Q: A tryptophan on a loop of the target sits at the center of this site, touched by all three CDR loops of a nanobody. The target is a TIGR02450 family Trp-rich protein from Cyanobacteriota.

Target sequence: MAWRPARAWTSQRPVAGYRHFELITQGGRGPLRWVELAAVLAPSQRERVLWSELKDPSRWSSGWQSIPESDEDSSTQ

Starting nanobody: QLQLVESGGGLVQAGGSMRLSCAASRNVINELTGWHRQAPGKQRELVAKIIIEAQDFADSVKGRFTISRDNTKNTVYLQMNSLKVEDTAVYYCAAYDADHGDDYWGQGTQVTVSS

Predicted complex (target, then binder):
């Protein structure tokens, strides 16, 4: 199944102070394919993100989610 | 398919308070939810929105309205304090599922603020 970007995204670290984003548009070709994300709470705040970056779970999660402060678990690992 | 049902509207005197409820037919914790209103002869406008734990408000209601959610009951609340005649409108609950591009709306509840 070919991957395609979700419309809703959560950043693992705040981006410009926001964590929840919506895909507004996309473009590019091959390894330069990108999406433009708008912050849900401030839609004028836009970020362009490569598809490769979106596929990195340390940076992005699909869907709007809580980002757990669950790195409390790191004290046990 | 999502159904939204508003309740709690009615008549209130200026300066009073009122709480609206929006019951969803399923879990909406991961959707953008909120309240809009439409006064007679005006366009529908956003009042408050909430996503996960973050929220925002229209400038005209900041400090007077609060929004909250009870995810165990799939219900979103709008607490309206210090009501003004200008707050008179039909209030609509809305949810937006970005992954499917679907907007869902309740049928609305009338809020009337008398002087």
């Amino acid at each position: 199944m070919a991957w395609r970007p979700a419309r809703a995204w959560t950043s693992q670290r705040p981006v410009a102070g926001y964590r929840h984003f919506e895909l507004i548009t996309q473009g590019g070709r091959g390894p330069l394919r990108w999406v433009e994300l708008a912050a849900v709470l401030a839609p004028s705040q836009r970020e362009r993100v490569l598809w490769s970056e979106l596929k990195d779970p340390s940076r992005w999660s699909s869907g709007w989610q809580s980002i757990p402060e669950s790195d409390e678990d790191s004290s046990t690992q | 398919q999502l159904q939204l049902v508003e309740s709690g509207g009615g008549l209130v005197q200026a300066g009073g308070s009122m709480r609206l409820s929006c019951a969803a037919s399923r879990n909406v914790i991961n959707e953008l939810t909120g309240w809009h209103r439409q006064a007679p002869g005006k366009q529908r406008e956003l009042v408050a929105k909430i996503i996960i734990e973050a929220q925002d408000f229209a400038d005209s209601v900041k400090g007077r309205f609060t929004i909250s959610r009870d995810n165990t009951k799939n219900t979103v609340y709008l607490q309206m304090n210090s009501l003004k005649v200008e707050d008179t409108a039909v209030y609509y609950c809305a949810a937006y599922d970005a992954d499917h591009g679907d907007d869902y709306w309740g049928q609305g509840t009338q809020v009337t603020v008398s002087s």

How should I read the comparisons?

A: Every structure and outcome here is computed, and none comes from a measurement. Each variant is made from, and compared with, the best design so far, called the reference. Numbering runs sequentially along each chain, with no antibody scheme, which makes that tryptophan Trp64. All mutations are in the binder.

Q: What does L32I/I52N do? Leu32 in CDR1 rests on target Val40 and Trp64, and Ile52 in CDR2 on target His20, Trp64, Gln65 and Ser66.

A: It scores below the reference, with no reliable binding pose. Branching closer to the backbone at 32 or a polar amide at 52 could disturb the nonpolar cover over Trp64.

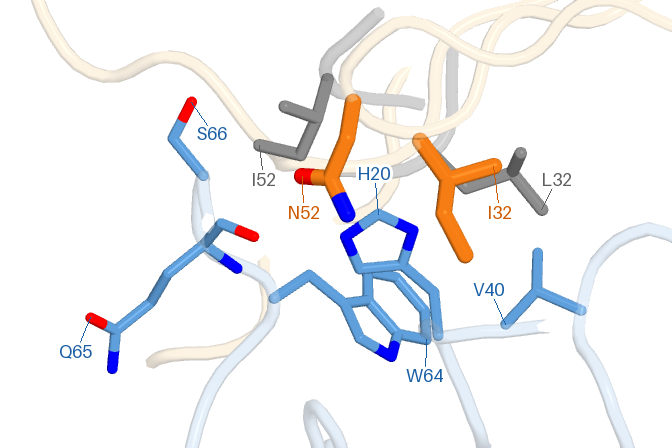
L32I/I52N laid onto the reference pose near target His20, Val40 and Trp64, with old side chains gray, new ones orange and target residues blue. In every panel, a dashed line is a polar contact in that particular model; the text goes by what most predictions agree on, which may be fewer bonds.

Q: And N30V/D99W? Asn30 in CDR1 hydrogen-bonds to the target backbone at Trp64, and Asp99 in CDR3 does so at Arg7 and Ala8.

A: The pair is predicted to be harmful, and the nanobody's placement becomes uncertain. Valine has no polar side chain and tryptophan is much bulkier than aspartate, so either could disrupt those bonds.

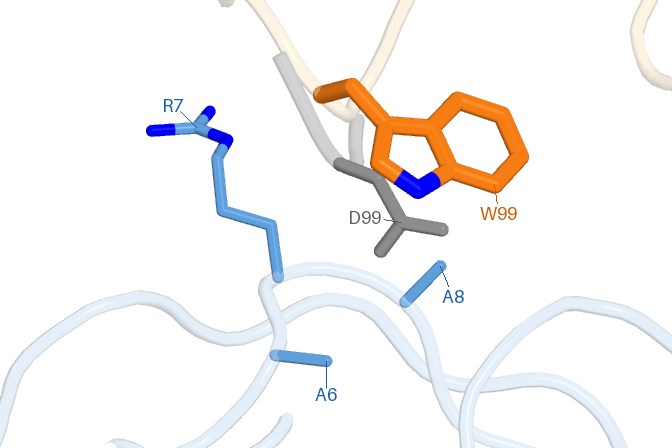
D99W beside target Ala6, Arg7 and Ala8.

Q: I51M/D99Y changes that aspartate along with Ile51 in CDR2, which sits against target His20, Val40, Leu41 and Trp64. How does it fare?

A: It is inferior by the score. No dependable pose emerges to show whether the altered packing or the missing aspartate matters more.

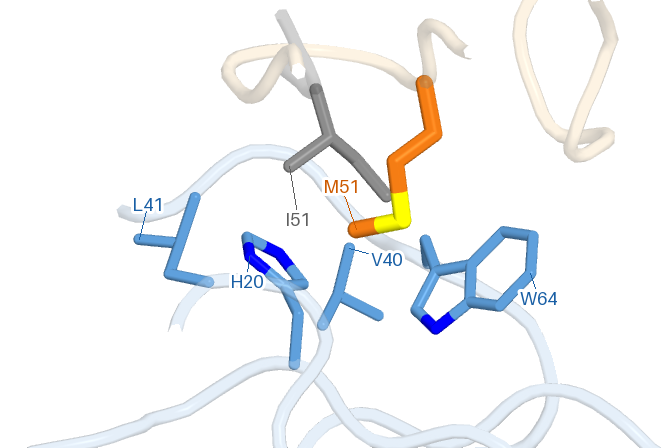
I51M among target His20, Val40, Leu41 and Trp64.

Q: What about I52L/D99L, at the contact with target His20 and Trp64 to Ser66 and at those same backbone bonds?

A: It is expected to hurt, and its contacts are unresolved. Leucine keeps position 52 nonpolar while changing its shape, and it offers no side-chain hydrogen bond at 99. Either may be responsible.

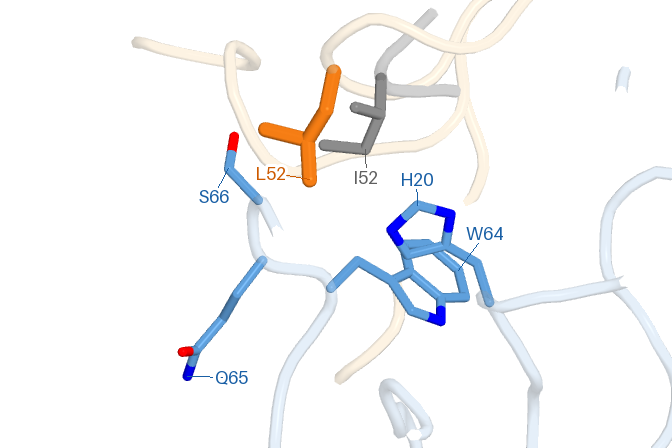
I52L near target His20, Trp64, Gln65 and Ser66.

Q: I51F/A54Y puts two rings into CDR2, replacing the well-surrounded Ile51 and an alanine that only grazes target Leu41. What happens?

A: The modelled interaction gets weaker, without a settled pose. Phenylalanine may be too large for the space between target His20 and Val40, though the tyrosine's part cannot be separated.

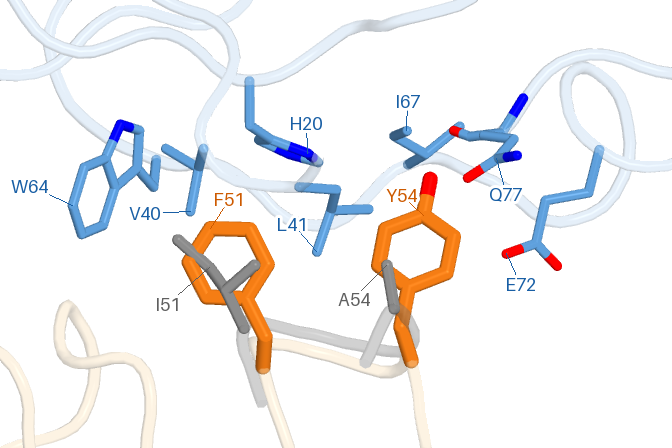
I51F/A54Y with target residues including His20, Val40, Leu41, Trp64 and Gln77.

Q: And I51M alone, in that same cluster?

A: It scores below the reference and cannot be placed reliably. This time the loss belongs to position 51. Methionine is also hydrophobic, so the site probably prefers a compact, branched shape to a long, flexible one.

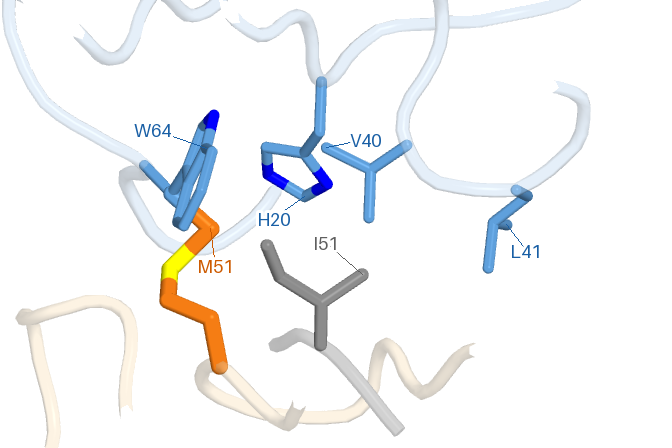
I51M on its own, facing target His20, Val40, Leu41 and Trp64.

Q: N30H replaces the asparagine bonded to the backbone of target Trp64. How does it compare?

A: It is superior by the score and becomes the reference. His30 makes the same backbone hydrogen bond, so the contacts do not explain the gain. Perhaps the ring presents its polar group more favorably.

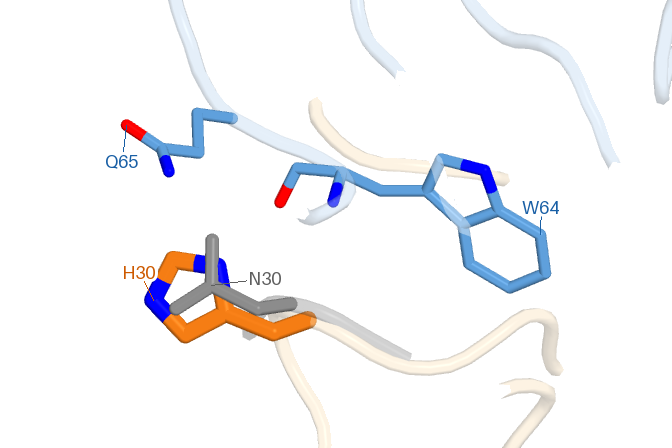
N30H beside target Trp64 and Gln65.

Q: What of Y96N/A98Y in CDR3? Both old residues lean on target Glu22 and Trp64. Tyr96 also hydrogen-bonds to Glu22, and the backbone of Ala98 to target Arg7.

A: The variant scores far below the reference, and no trustworthy pose remains. Asparagine may be too short to replace the tyrosine, while a ring at 98 may crowd Trp64.

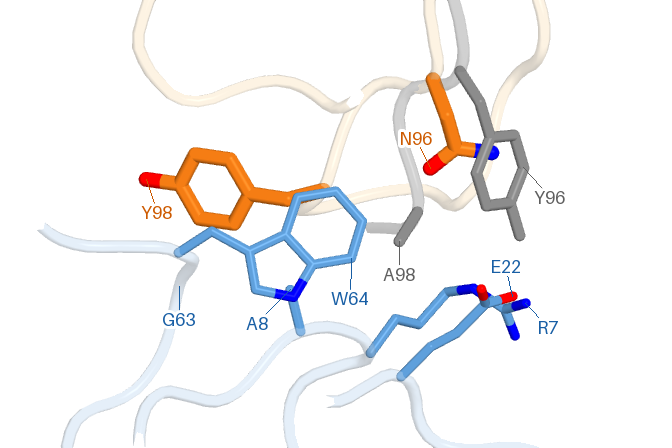
Y96N/A98Y near target Arg7, Glu22 and Trp64.

Q: E31R/K49I alters two charges. Glu31 in CDR1 just brushes target Trp64, while Lys49 in CDR2 bonds to the backbone of target Val40 and lies against Leu41. What follows?

A: The modelled interaction gets much weaker, and its geometry is uncertain. Isoleucine cannot supply lysine's hydrogen bond, a plausible cause, but the charge reversal at 31 could contribute.

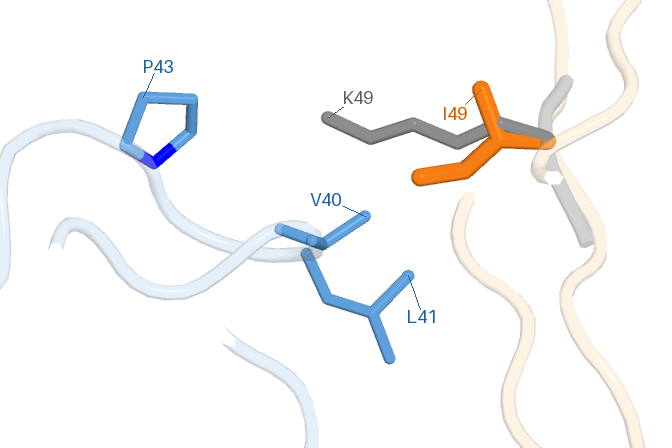
K49I laid onto the reference pose, near target Val40, Leu41 and Pro43.

Q: How about L32F/E53T? Leu32 touches target Val40 and Trp64, and Glu53 in CDR2 hardly reaches target Ser66.

A: It is predicted to be very harmful, with no clear docking arrangement. Leu32 is the more engaged residue, so crowding by phenylalanine seems the likelier cause, although it is not isolated.

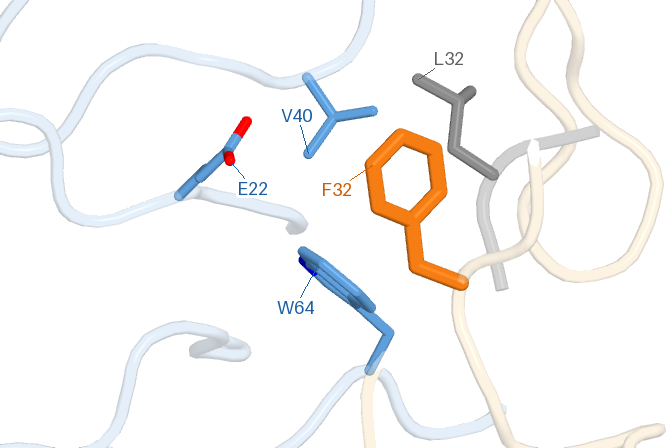
L32F near target Glu22, Val40 and Trp64.

Q: And V28I/I51V? Val28 in CDR1 has no consistent target contact, and Ile51 sits in the cluster around target Val40.

A: This is predicted to be harmless, scoring about level, and the reference stays. Val51 still reaches target His20, Val40, Leu41 and Trp64. Like isoleucine, valine branches next to the backbone, which may be why it fits better than methionine.

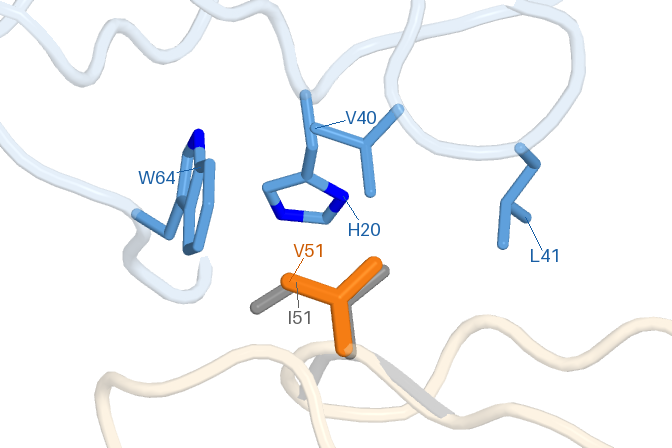
I51V among target His20, Val40, Leu41 and Trp64.

Q: H30W/L32I changes both the histidine bonded to the backbone of target Trp64 and the leucine against Val40 and Trp64. What is the result?

A: It is far inferior by the score and lacks a credible pose. Tryptophan may be too bulky to keep the hydrogen bond. L32I also appears in an earlier losing pair, but neither case isolates it.

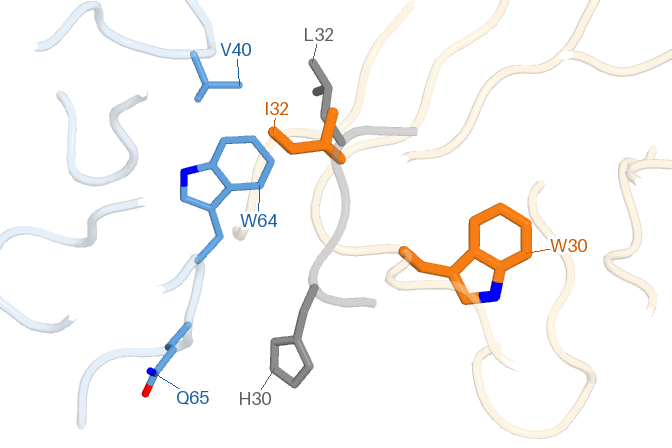
H30W/L32I laid onto the reference pose, beside target Val40, Trp64 and Gln65.

Q: What does I51H/Y96L do, given Ile51's packing around target Val40 and Tyr96's hold on target Glu22 and Trp64?

A: It is expected to hurt badly, and the new contacts cannot be assigned. Histidine brings polarity into a mostly nonpolar cluster, and leucine leaves Glu22 without its hydrogen-bond partner. Both could matter.

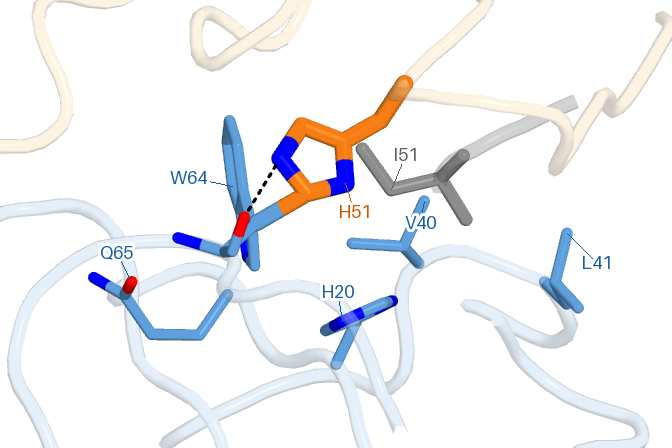
I51H with target His20, Val40, Leu41, Trp64 and Gln65.

Q: Y96R/G101L replaces that same partner of target Glu22, plus a CDR3 glycine with no lasting contact. How does it fare?

A: It scores far above the reference and takes its place. Arg96 forms a salt bridge with Glu22 and lies against target Trp64, while Leu101 meets target Arg7, Glu22 and Trp64. Binder Asp99 loses its bonds to the target backbone, and Ala98 its contact with Glu22. The charge pairing and added packing apparently outweigh those losses, though neither mutation can take sole credit.

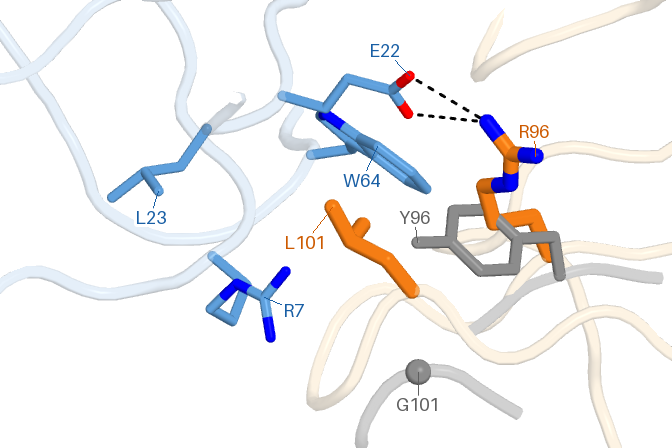
Y96R/G101L with target Arg7, Glu22, Leu23 and Trp64.

Q: And A54Y/D56T in CDR2? Both old residues skim target Leu41, and Ala54 now also grazes target Gln77.

A: The pair is predicted to be helpful and is carried forward. Tyr54 lies against target His20, Thr76 and Gln77 and hydrogen-bonds to Glu69, while Thr56 settles on Leu41. Binder Glu53 ends up near the like-charged Glu69. The gain could reflect the wider contact, or a neutral threonine suiting Leu41 better than a carboxylate does.

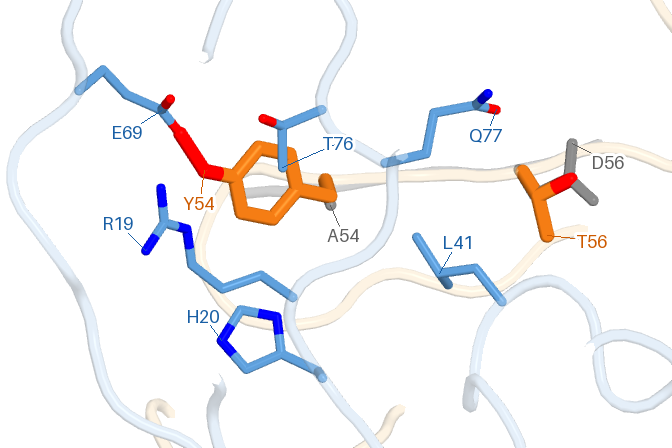
A54Y/D56T near target His20, Leu41, Glu69, Thr76 and Gln77.

Q: What if L101W enlarges the leucine touching target Arg7, Glu22 and Trp64?

A: The modelled interaction gets far weaker. Trp101 touches target Arg7 and Leu23 but neither Glu22 nor Trp64. Binder Arg96 now lies near the positive Arg7, and binder Ile51 loses target Val40. The larger ring seems to shift the interface.

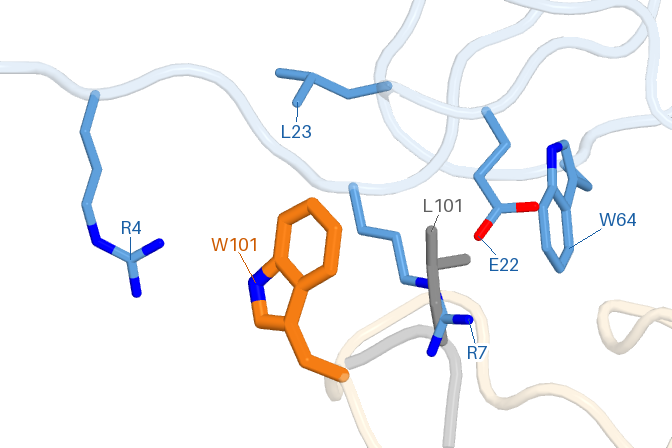
L101W with target Arg4, Arg7, Glu22, Leu23 and Trp64.

Q: And A98I, where the alanine rests on target Trp64?

A: It scores far below the reference. Ile98 keeps Trp64 and adds target Ala8 and Gly63, but binder Leu101 comes off Trp64. The extra bulk probably displaces a more valuable contact.

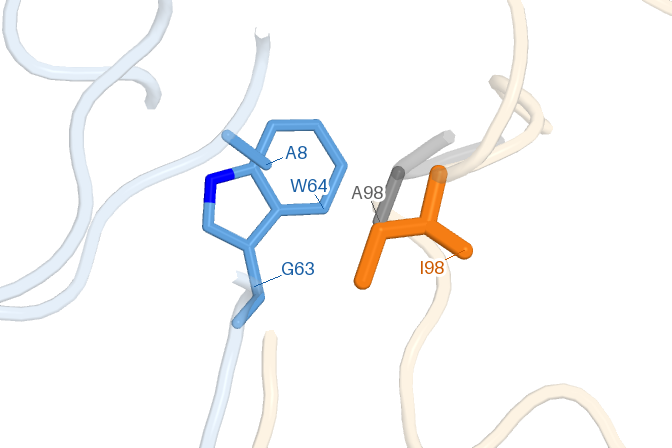
A98I beside target Ala8, Gly63 and Trp64.

Q: What about E31W/Y54S? Glu31 is at the fringe of target Trp64, and Tyr54 engages target His20, Glu69, Thr76 and Gln77.

A: The score is about unchanged, so the reference stands. Trp31 remains marginal, and Ser54 only brushes target Leu41. The tyrosine's contacts vanish, but so does the close approach of binder Glu53 to target Glu69, which may compensate. This hints that Thr56 matters in the earlier gain, though Trp31 complicates the comparison.

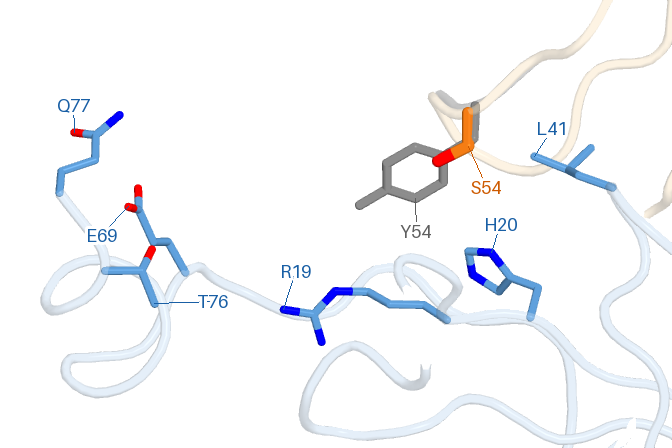
Y54S near target His20, Leu41, Glu69, Thr76 and Gln77.

Q: Which design is best overall?

A: The one carrying N30H/A54Y/D56T/Y96R/G101L. It scores far above the start, and its interface is predicted with confidence.

Its sequence: QLQLVESGGGLVQAGGSMRLSCAASRNVIHELTGWHRQAPGKQRELVAKIIIEYQTFADSVKGRFTISRDNTKNTVYLQMNSLKVEDTAVYYCAARDADHLDDYWGQGTQVTVSS

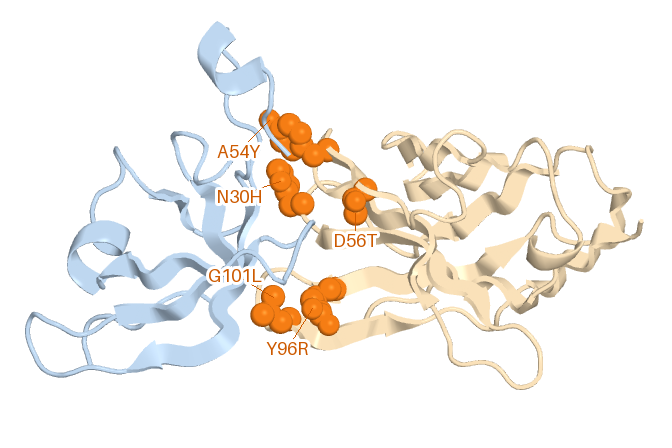
The whole final complex, with the target pale blue, the binder pale orange and side chains that differ from the start as orange spheres.

Q: So what does this target want from a binder?

A: The predictions favor surrounding target Trp64 and neighboring His20, Val40 and Leu41 with medium-sized aliphatic side chains: leucine at binder positions 32 and 101, isoleucine at 52, and isoleucine or valine at 51. Position 98 does better as alanine than as something bulky.

Around that core, they favor binder His30 and Lys49 bonding to the target backbone, and Arg96, alongside Leu101, pairing with target Glu22. Binder Tyr54 and Thr56 help together at the edge, though the tyrosine appears replaceable.

The clearest things to avoid are methionine at 51, isoleucine at 98 and tryptophan at 101. Evidence from paired mutations also argues against rings at 32 or 51 and against removing the polar side chains at 30, 49 and 96.